Interviewer: Two sequences first. The target is a DUF721 domain-containing protein from a candidate division Zixibacteria bacterium, and the binder is a nanobody, numbered sequentially along its chain.
Target: MAREPEKIGGLIAGYLDKLGFSSRLGKQEAVLHWSEIVGPRIAQETQAVRIDGDTLVVKVTQAAWRQQLSFLKGELLAKLDSKLEKGCIKDIRFI
Starting binder: QVQLQESGGGLVQAGSSLRLACAATGSIFTIKIMGWYRQAPGKQRGMVAIISKGGDTAYADSVKGRFTISRDNAKNTVYLQMNSLKPEDTATYYCHALYLRDLRDGLYLTDYWGQGTQVTVSS

Folding the sequences together gives this model.
């Protein structure tokens, strides 16, 4: 049956979840898909560079944008939650 | 389209006060951040003060304690109370408004600038 290979994959994924691997993979989706999640205007001024614990580190090209993006942090985190596993990213650090 | 109308600039002596106002018109979308930036000749435009819809504020270090930003969300208007003005505050002051639309396919951010109002502080 076509589901049996997926069922085996599901058991491996479940095991990885218990070890925390799935959470780390979900966090890497924030880095890989940052531009799609936050849209073109924000992506133009930023670059997601890494995960540090539960914090997404984002480089901001101009200092003026850094302060404004800090005020939009709530909206950015809500969008990350809607596109990724909820609670996967708990904070954004702008550098 | 969105238009920002600034008012309240002028020529004043050091130690004086001015109040700038900026009203945003022409959009039904919520303005997330409004603020004031300034530019003196030969300098880059820099943030003076910004305020979120929720009332969070940030100020440039050079104006903390002297300038107060406030916002009337119903009128889409931002104010800058400038006290204890110094010659170094002389600049063109620009209103800035930032919109954020949370759409299914992403976030869409748009920003607008006013034409500027001159503030000149003589010693």
Where do they meet?

Designer: On a mostly helical face of the target. One part runs from E36 to I42, the other from A64 to K83. Greasy residues such as V38, I42, W65, F71, L72 and L76 sit among charged ones: R41, E75, K79 and K83. The binder's CDR2 covers Q67, Q68 and F71. CDR1 reaches Q68, F71, L72 and E75, and the long CDR3 spans much of the rest. No laboratory measurements inform any of this: structures and binding effects alike are computed predictions.

Interviewer: Take D111L, in the binder's CDR3. What is its effect on affinity for the target?

Designer: No discernible effect on predicted affinity, so the parent stays. D111 forms a salt bridge with the target's R41. L111 gives that up and rests against W65 instead. Greasy contact with the tryptophan probably offsets the lost charge pairing.

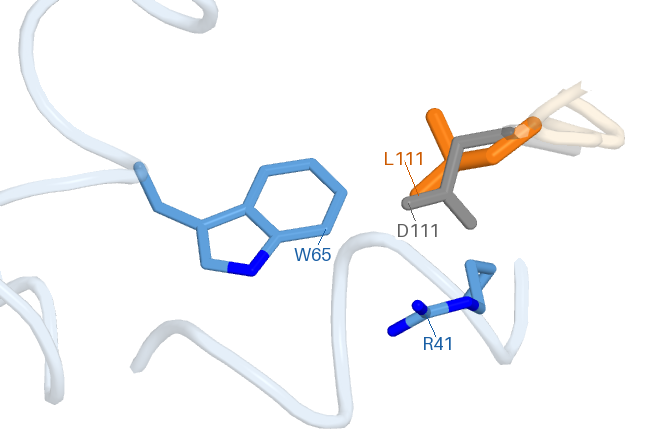
D111L with the target's R41 and W65; the old side chain is gray, the new one orange and the target's residues blue. The close-ups each come from a single predicted structure, whose polar contacts are dashed; the text goes by what most predictions agree on, which may be fewer bonds.

Interviewer: Next, A58V in CDR2. Does this candidate show enhanced affinity over the parent?

Designer: No, it is predicted to be diminished, and the parent is kept. A58 touches the target's Q67 and F71, and V58 touches the same two. Elsewhere, the binder's I50 loses its contact with Q68. The bulkier valine may fit less easily beside F71, but the contacts don't settle it.

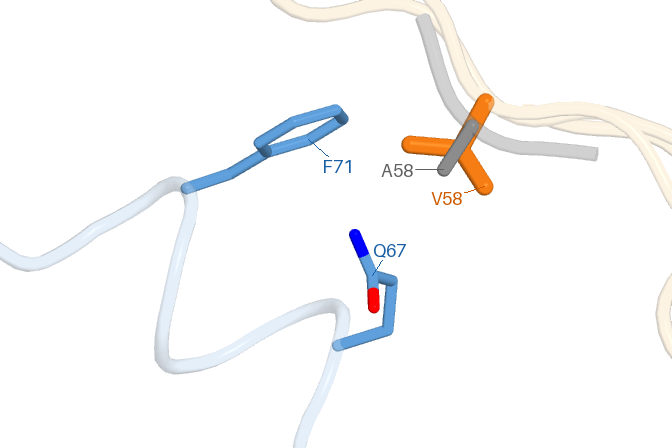
A58V beside the target's Q67 and F71.

Interviewer: Then D102T, in CDR3. Would it bind the target less well than the parent?

Designer: Yes, less well, by prediction, so it is not carried forward. D102 makes a salt bridge with the target's K79, while T102 has only marginal contact there. Threonine has no charge to offer a lysine, which likely accounts for the drop. The binder's L100 gains L72 and R104 gains a backbone hydrogen bond to K79, but Y108 loses P40.

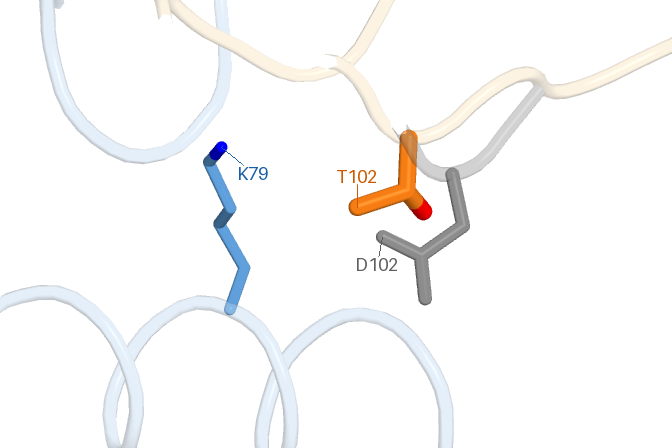
D102T near the target's K79, with the old binder laid onto the new pose.

Interviewer: Now a double: I33V in CDR1 with L98F in CDR3. Does this candidate lose affinity for the target?

Designer: Yes, predicted affinity is lost, and the parent stays. I33 touches the target's Q68, F71 and L72; the shorter V33 keeps only F71 and L72. L98 meets Q68, and F98 adds W65. So one side chain loses a contact and the other gains one. The contacts don't explain the result, and the pair can't say which mutation is responsible.

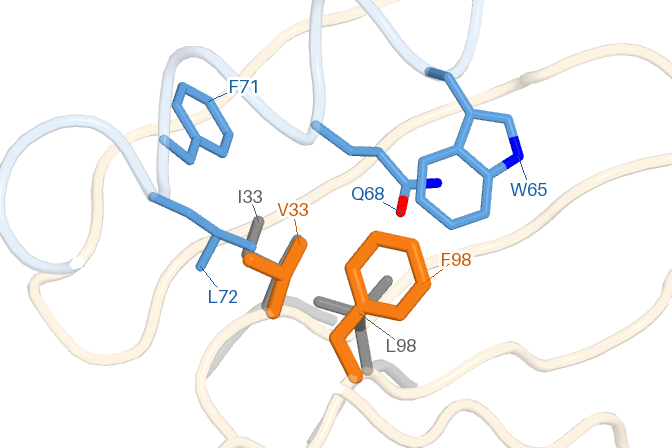
I33V and L98F with the target's W65, Q68, F71 and L72.

Interviewer: T30G, in CDR1. Could it weaken the interaction with the target?

Designer: Unlikely; it is predicted to strengthen it, and T30G joins the parent. Neither T30 nor G30 has a steady contact with the target. The one change noted is in CDR3, where L109 now also reaches L72. Glycine is smaller and more flexible, so the loop may settle differently, but the contacts don't show that directly.

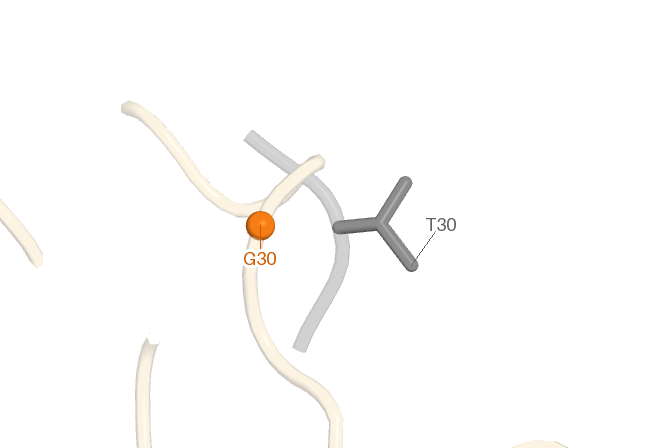
T30G, with the old binder laid onto the new pose and no target residue close enough to be drawn.

Interviewer: Another double, I33S in CDR1 and L107M in CDR3. What happens to affinity?

Designer: No discernible effect is predicted, so the parent is unchanged. I33 lies against the target's Q68, F71 and L72, whereas S33 trades those contacts for a hydrogen bond to Q68. M107 keeps L107's neighbors V38, I42, L76 and K79 and adds E75. The binder's L98 also gains Q68. These gains may balance the greasy contact lost at 33, though the pair leaves each share unknown.

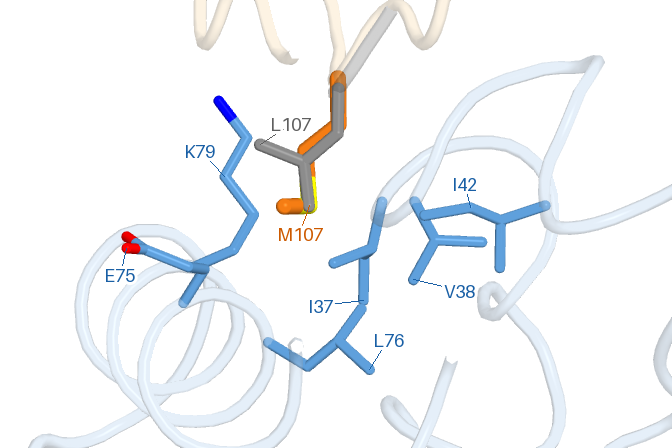
L107M with the target's I37, V38, I42, E75, L76 and K79.

Interviewer: L98I together with D111E, both in CDR3. Is affinity enhanced over the parent?

Designer: Yes, enhanced, by prediction, and both mutations enter the parent. L98 has only slight contact with the target's Q68 and L72; I98 sits firmly against W65 and Q68. E111 keeps D111's salt bridge with R41 and also lies along W65, even as L109 loses L72. Glutamate's longer side chain plausibly lets it do both jobs, but the two mutations share the credit.

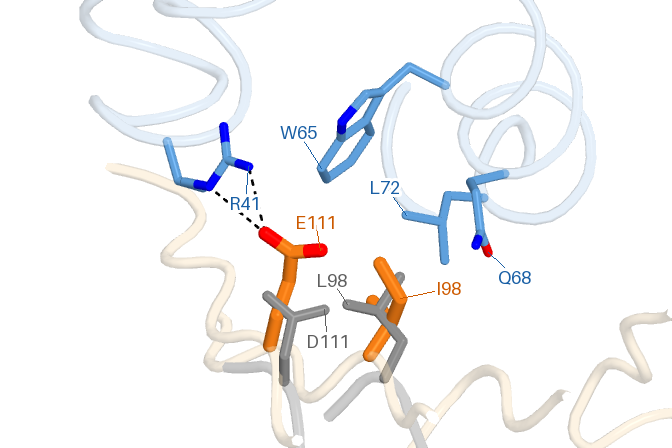
L98I and D111E with the target's R41, W65, Q68 and L72.

Interviewer: S52N in CDR2 plus D105Y in CDR3. Would this candidate bind less well than the parent?

Designer: No, about as well, according to the prediction; the parent stays. N52 touches the target's F71 just as S52 does. D105 and Y105 both sit at the edge, with faint contact to E36 and K83. The binder's A58 loses F71, yet the overall result holds.

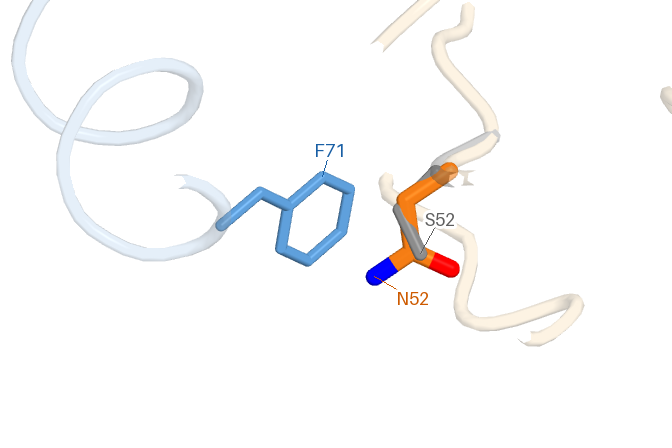
S52N beside the target's F71.

Interviewer: T57R, in CDR2. Does it lose affinity for the target?

Designer: No, predicted affinity is preserved, and the parent is kept. T57 only grazes the target's F71, and so does R57. The added positive charge finds no partner among the contacts, which fits the flat result.

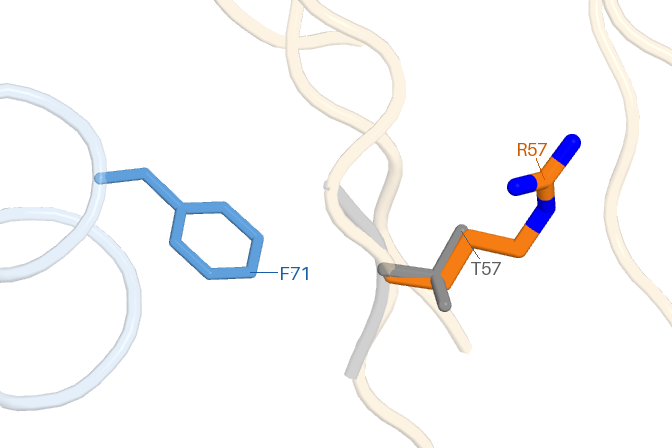
T57R near the target's F71.

Interviewer: I33V in CDR1, this time alone. Could it weaken the interaction?

Designer: Unlikely; it is predicted to stay similar, so the parent remains. I33 touches the target's Q68, F71 and L72, and V33 keeps the two greasy ones, F71 and L72. I98 also picks up L72. Valine is still greasy, which probably suits this spot well enough.

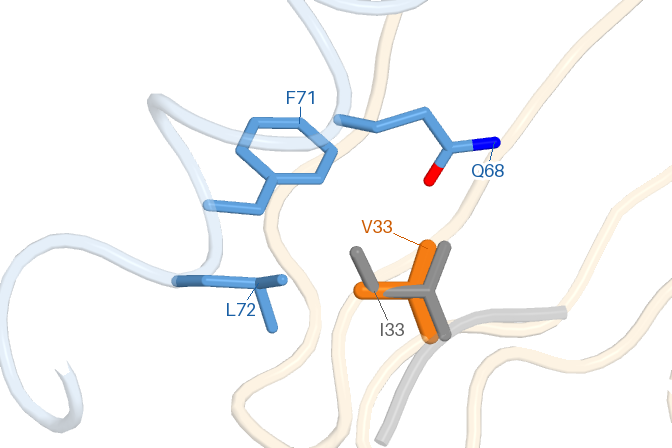
I33V with the target's Q68, F71 and L72.

Interviewer: L107F with L109K, both in CDR3. What is the effect on affinity?

Designer: Predicted affinity decreases, and by a large margin; the parent stays. F107 keeps L107's contacts with the target's V38, L76 and K79 and adds I42 and E75, though its backbone pairing moves from I37 and G39 to V38. L109 rests on R41, I42 and W65, while K109 keeps W65 and makes a backbone hydrogen bond to R41. I98 loses W65, and E111 loses its salt bridge with R41. A positive lysine beside R41 is a likely problem, but the pair doesn't isolate it.

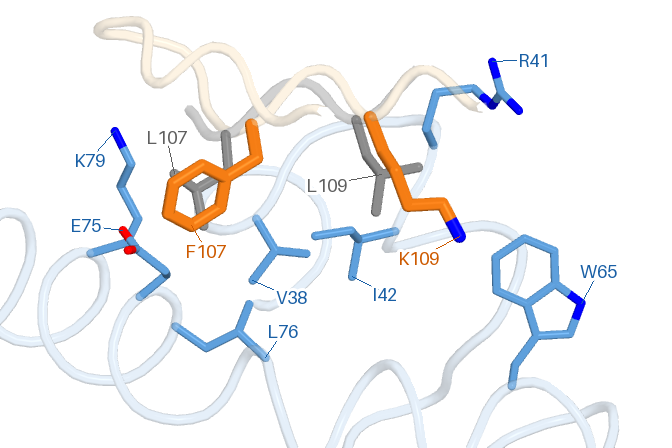
L107F and L109K with the target's V38, R41, I42, W65, E75, L76 and K79.

Interviewer: L100R, also in CDR3. Does it show enhanced affinity over the parent?

Designer: No, it is predicted to be far weaker, and it is dropped. L100 rests against the target's E75. With R100 the modelled placement is too uncertain to read contacts from. Opposite charges might suggest a good match with E75, so the contacts offer no explanation for the loss.

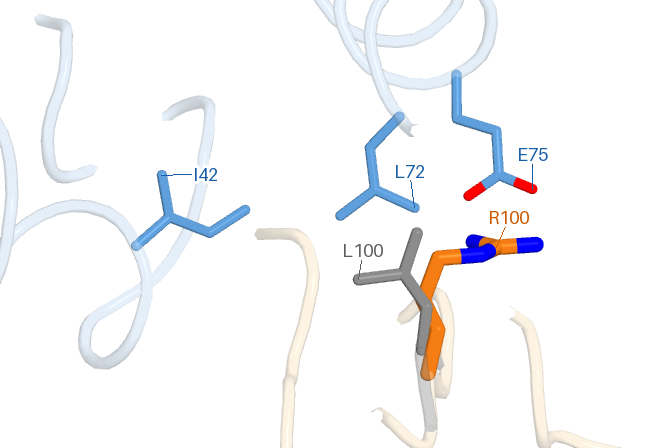
L100R with the target's I42, L72 and E75.

Interviewer: Y108F, in CDR3. Would it bind less well than the parent?

Designer: No, about as well, by prediction, and the parent stays. Y108 and F108 both lie against the target's P40. The mutation removes only a hydroxyl, which seems to contribute little here.

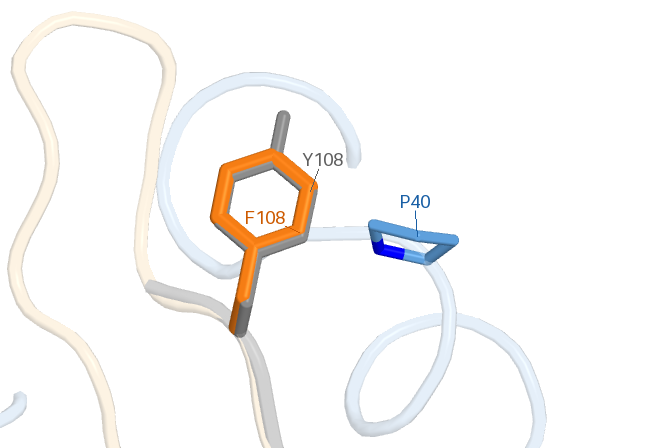
Y108F beside the target's P40.

Interviewer: K32G, in CDR1. Does affinity for the target suffer?

Designer: Yes, affinity is predicted to be lost, so K32 stays. K32 lays its side chain against the target's L72; G32 has no side chain to do so and makes no steady contact. L100 gains L72, but that apparently doesn't make up for it.

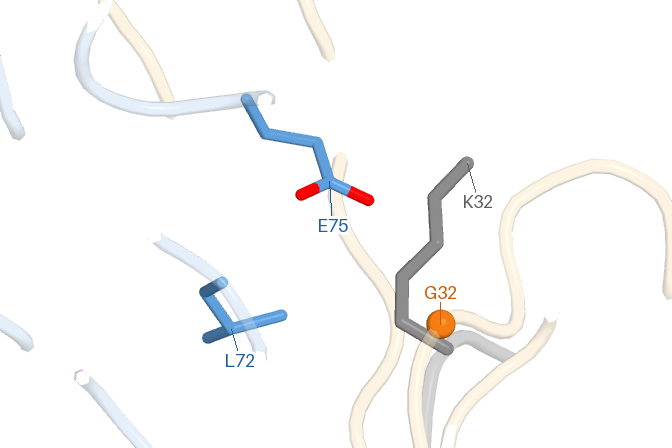
K32G near the target's L72 and E75.

Interviewer: I50Q, in CDR2. Could it weaken the interaction?

Designer: Unlikely; it is expected to stay similar, and the parent is kept. I50 touches the target's Q67, Q68 and F71. Q50 keeps only Q68, but adds a hydrogen bond to it. I98 and E111 both lose W65. The polar match with Q68 may compensate for the lost contacts.

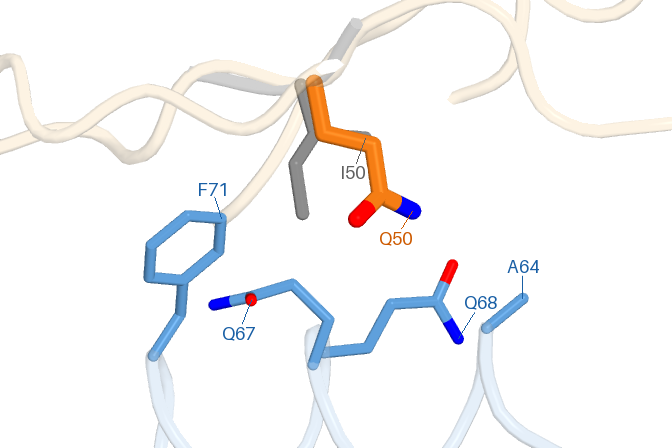
I50Q with the target's A64, Q67, Q68 and F71.

Interviewer: T57Y in CDR2 with L109Y in CDR3. How does affinity change?

Designer: It decreases, by prediction, and the parent stays. Y57 grazes the target's F71 as T57 does. Y109 keeps L109's contacts with R41, I42 and W65, then adds L72 and a hydrogen bond to Q68. L100 gains L72 too. But I50 loses Q67, and I98 and E111 both lose W65. The larger tyrosine at 109 may displace its neighbors, though the two mutations aren't separated.

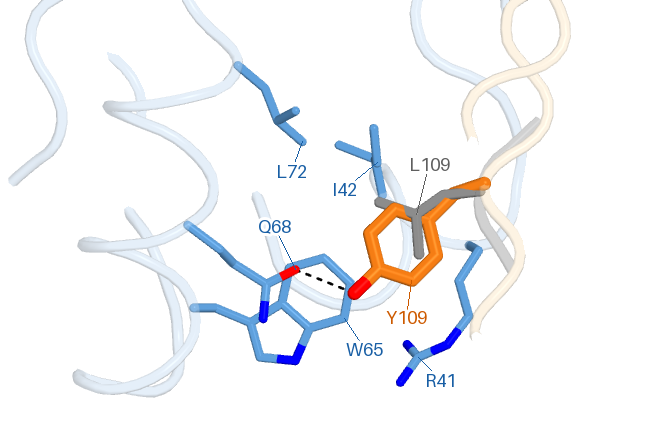
L109Y with the target's R41, I42, W65, Q68 and L72.

Interviewer: D102Y, in CDR3. Is it an improvement on the parent?

Designer: No, predicted affinity is diminished, and D102 is retained. D102 holds its salt bridge with the target's K79; Y102 loses it and leans on E75 instead. As with D102T, the missing negative charge is the likely reason.

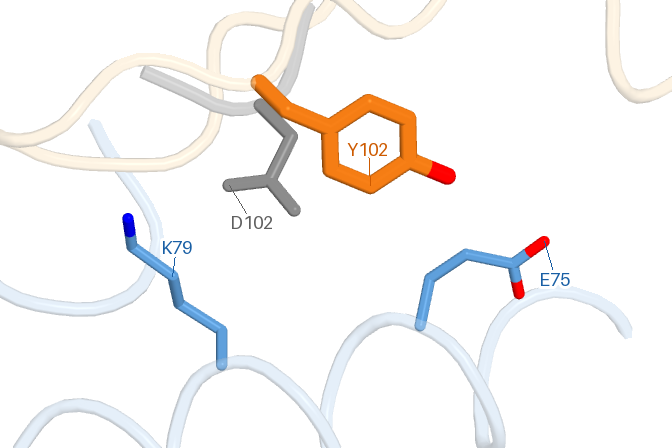
D102Y with the target's E75 and K79.

Interviewer: Y108A, in CDR3. Would it bind less well than the parent?

Designer: No, it is predicted to bind better, and it becomes the parent. Y108 rests against the target's P40, while A108 has no steady contact at all. So the gain doesn't come from a new contact at 108. Perhaps the bulky ring sat there at some cost, but the contacts don't show it.

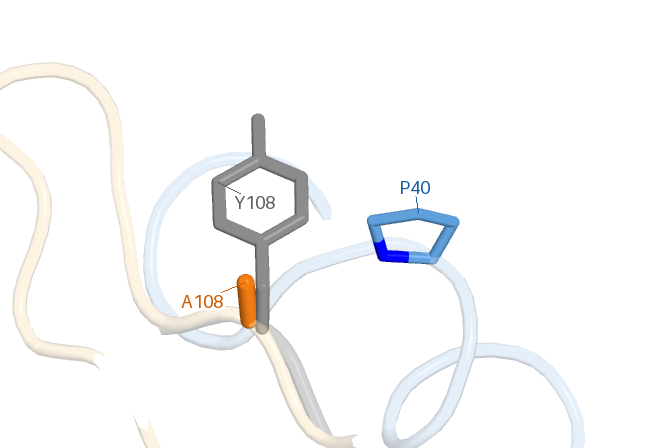
Y108A near the target's P40.

Interviewer: Which design is best overall, then?

Designer: The one carrying T30G, L98I, D111E and Y108A, predicted to bind far better than the start.
Final binder: QVQLQESGGGLVQAGSSLRLACAATGSIFGIKIMGWYRQAPGKQRGMVAIISKGGDTAYADSVKGRFTISRDNAKNTVYLQMNSLKPEDTATYYCHAIYLRDLRDGLALTEYWGQGTQVTVSS

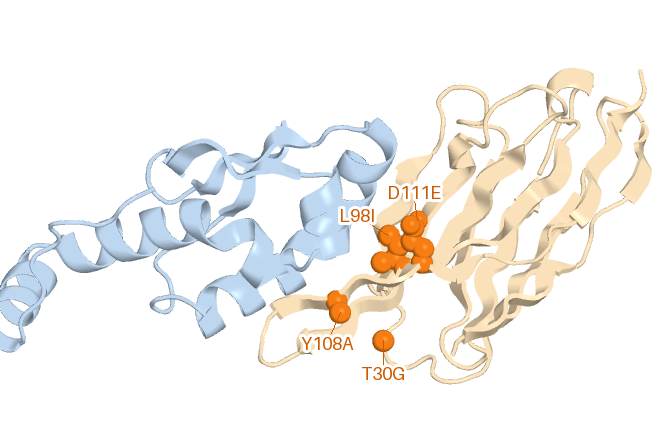
The whole final complex, with the target pale blue, the binder pale orange and the side chains that differ from the start as orange spheres.

Interviewer: So what does this target want from a binder?

Designer: The predictions favor a negative charge at 102 for the target's K79; both uncharged replacements lose affinity. At 111, glutamate can pair with R41 and lie along W65, though leucine also holds up there. K32 is worth keeping for its reach to L72 and E75, and A58 for its small size beside Q67 and F71.

Greasy side chains suit 100, 107 and 109. Arginine at 100 is the clearest single mutation to avoid. Lysine and tyrosine at 109 both appear in weaker candidates, but always with a partner mutation. Isoleucine at 98 looks favorable, again with shared credit.

Positions 33 and 50 are more forgiving: valine at 33 and glutamine at 50 both hold level. At the edge, 57 tolerates arginine. Finally, more contact isn't always better: glycine at 30 and alanine at 108 are both predicted to help without touching the target steadily.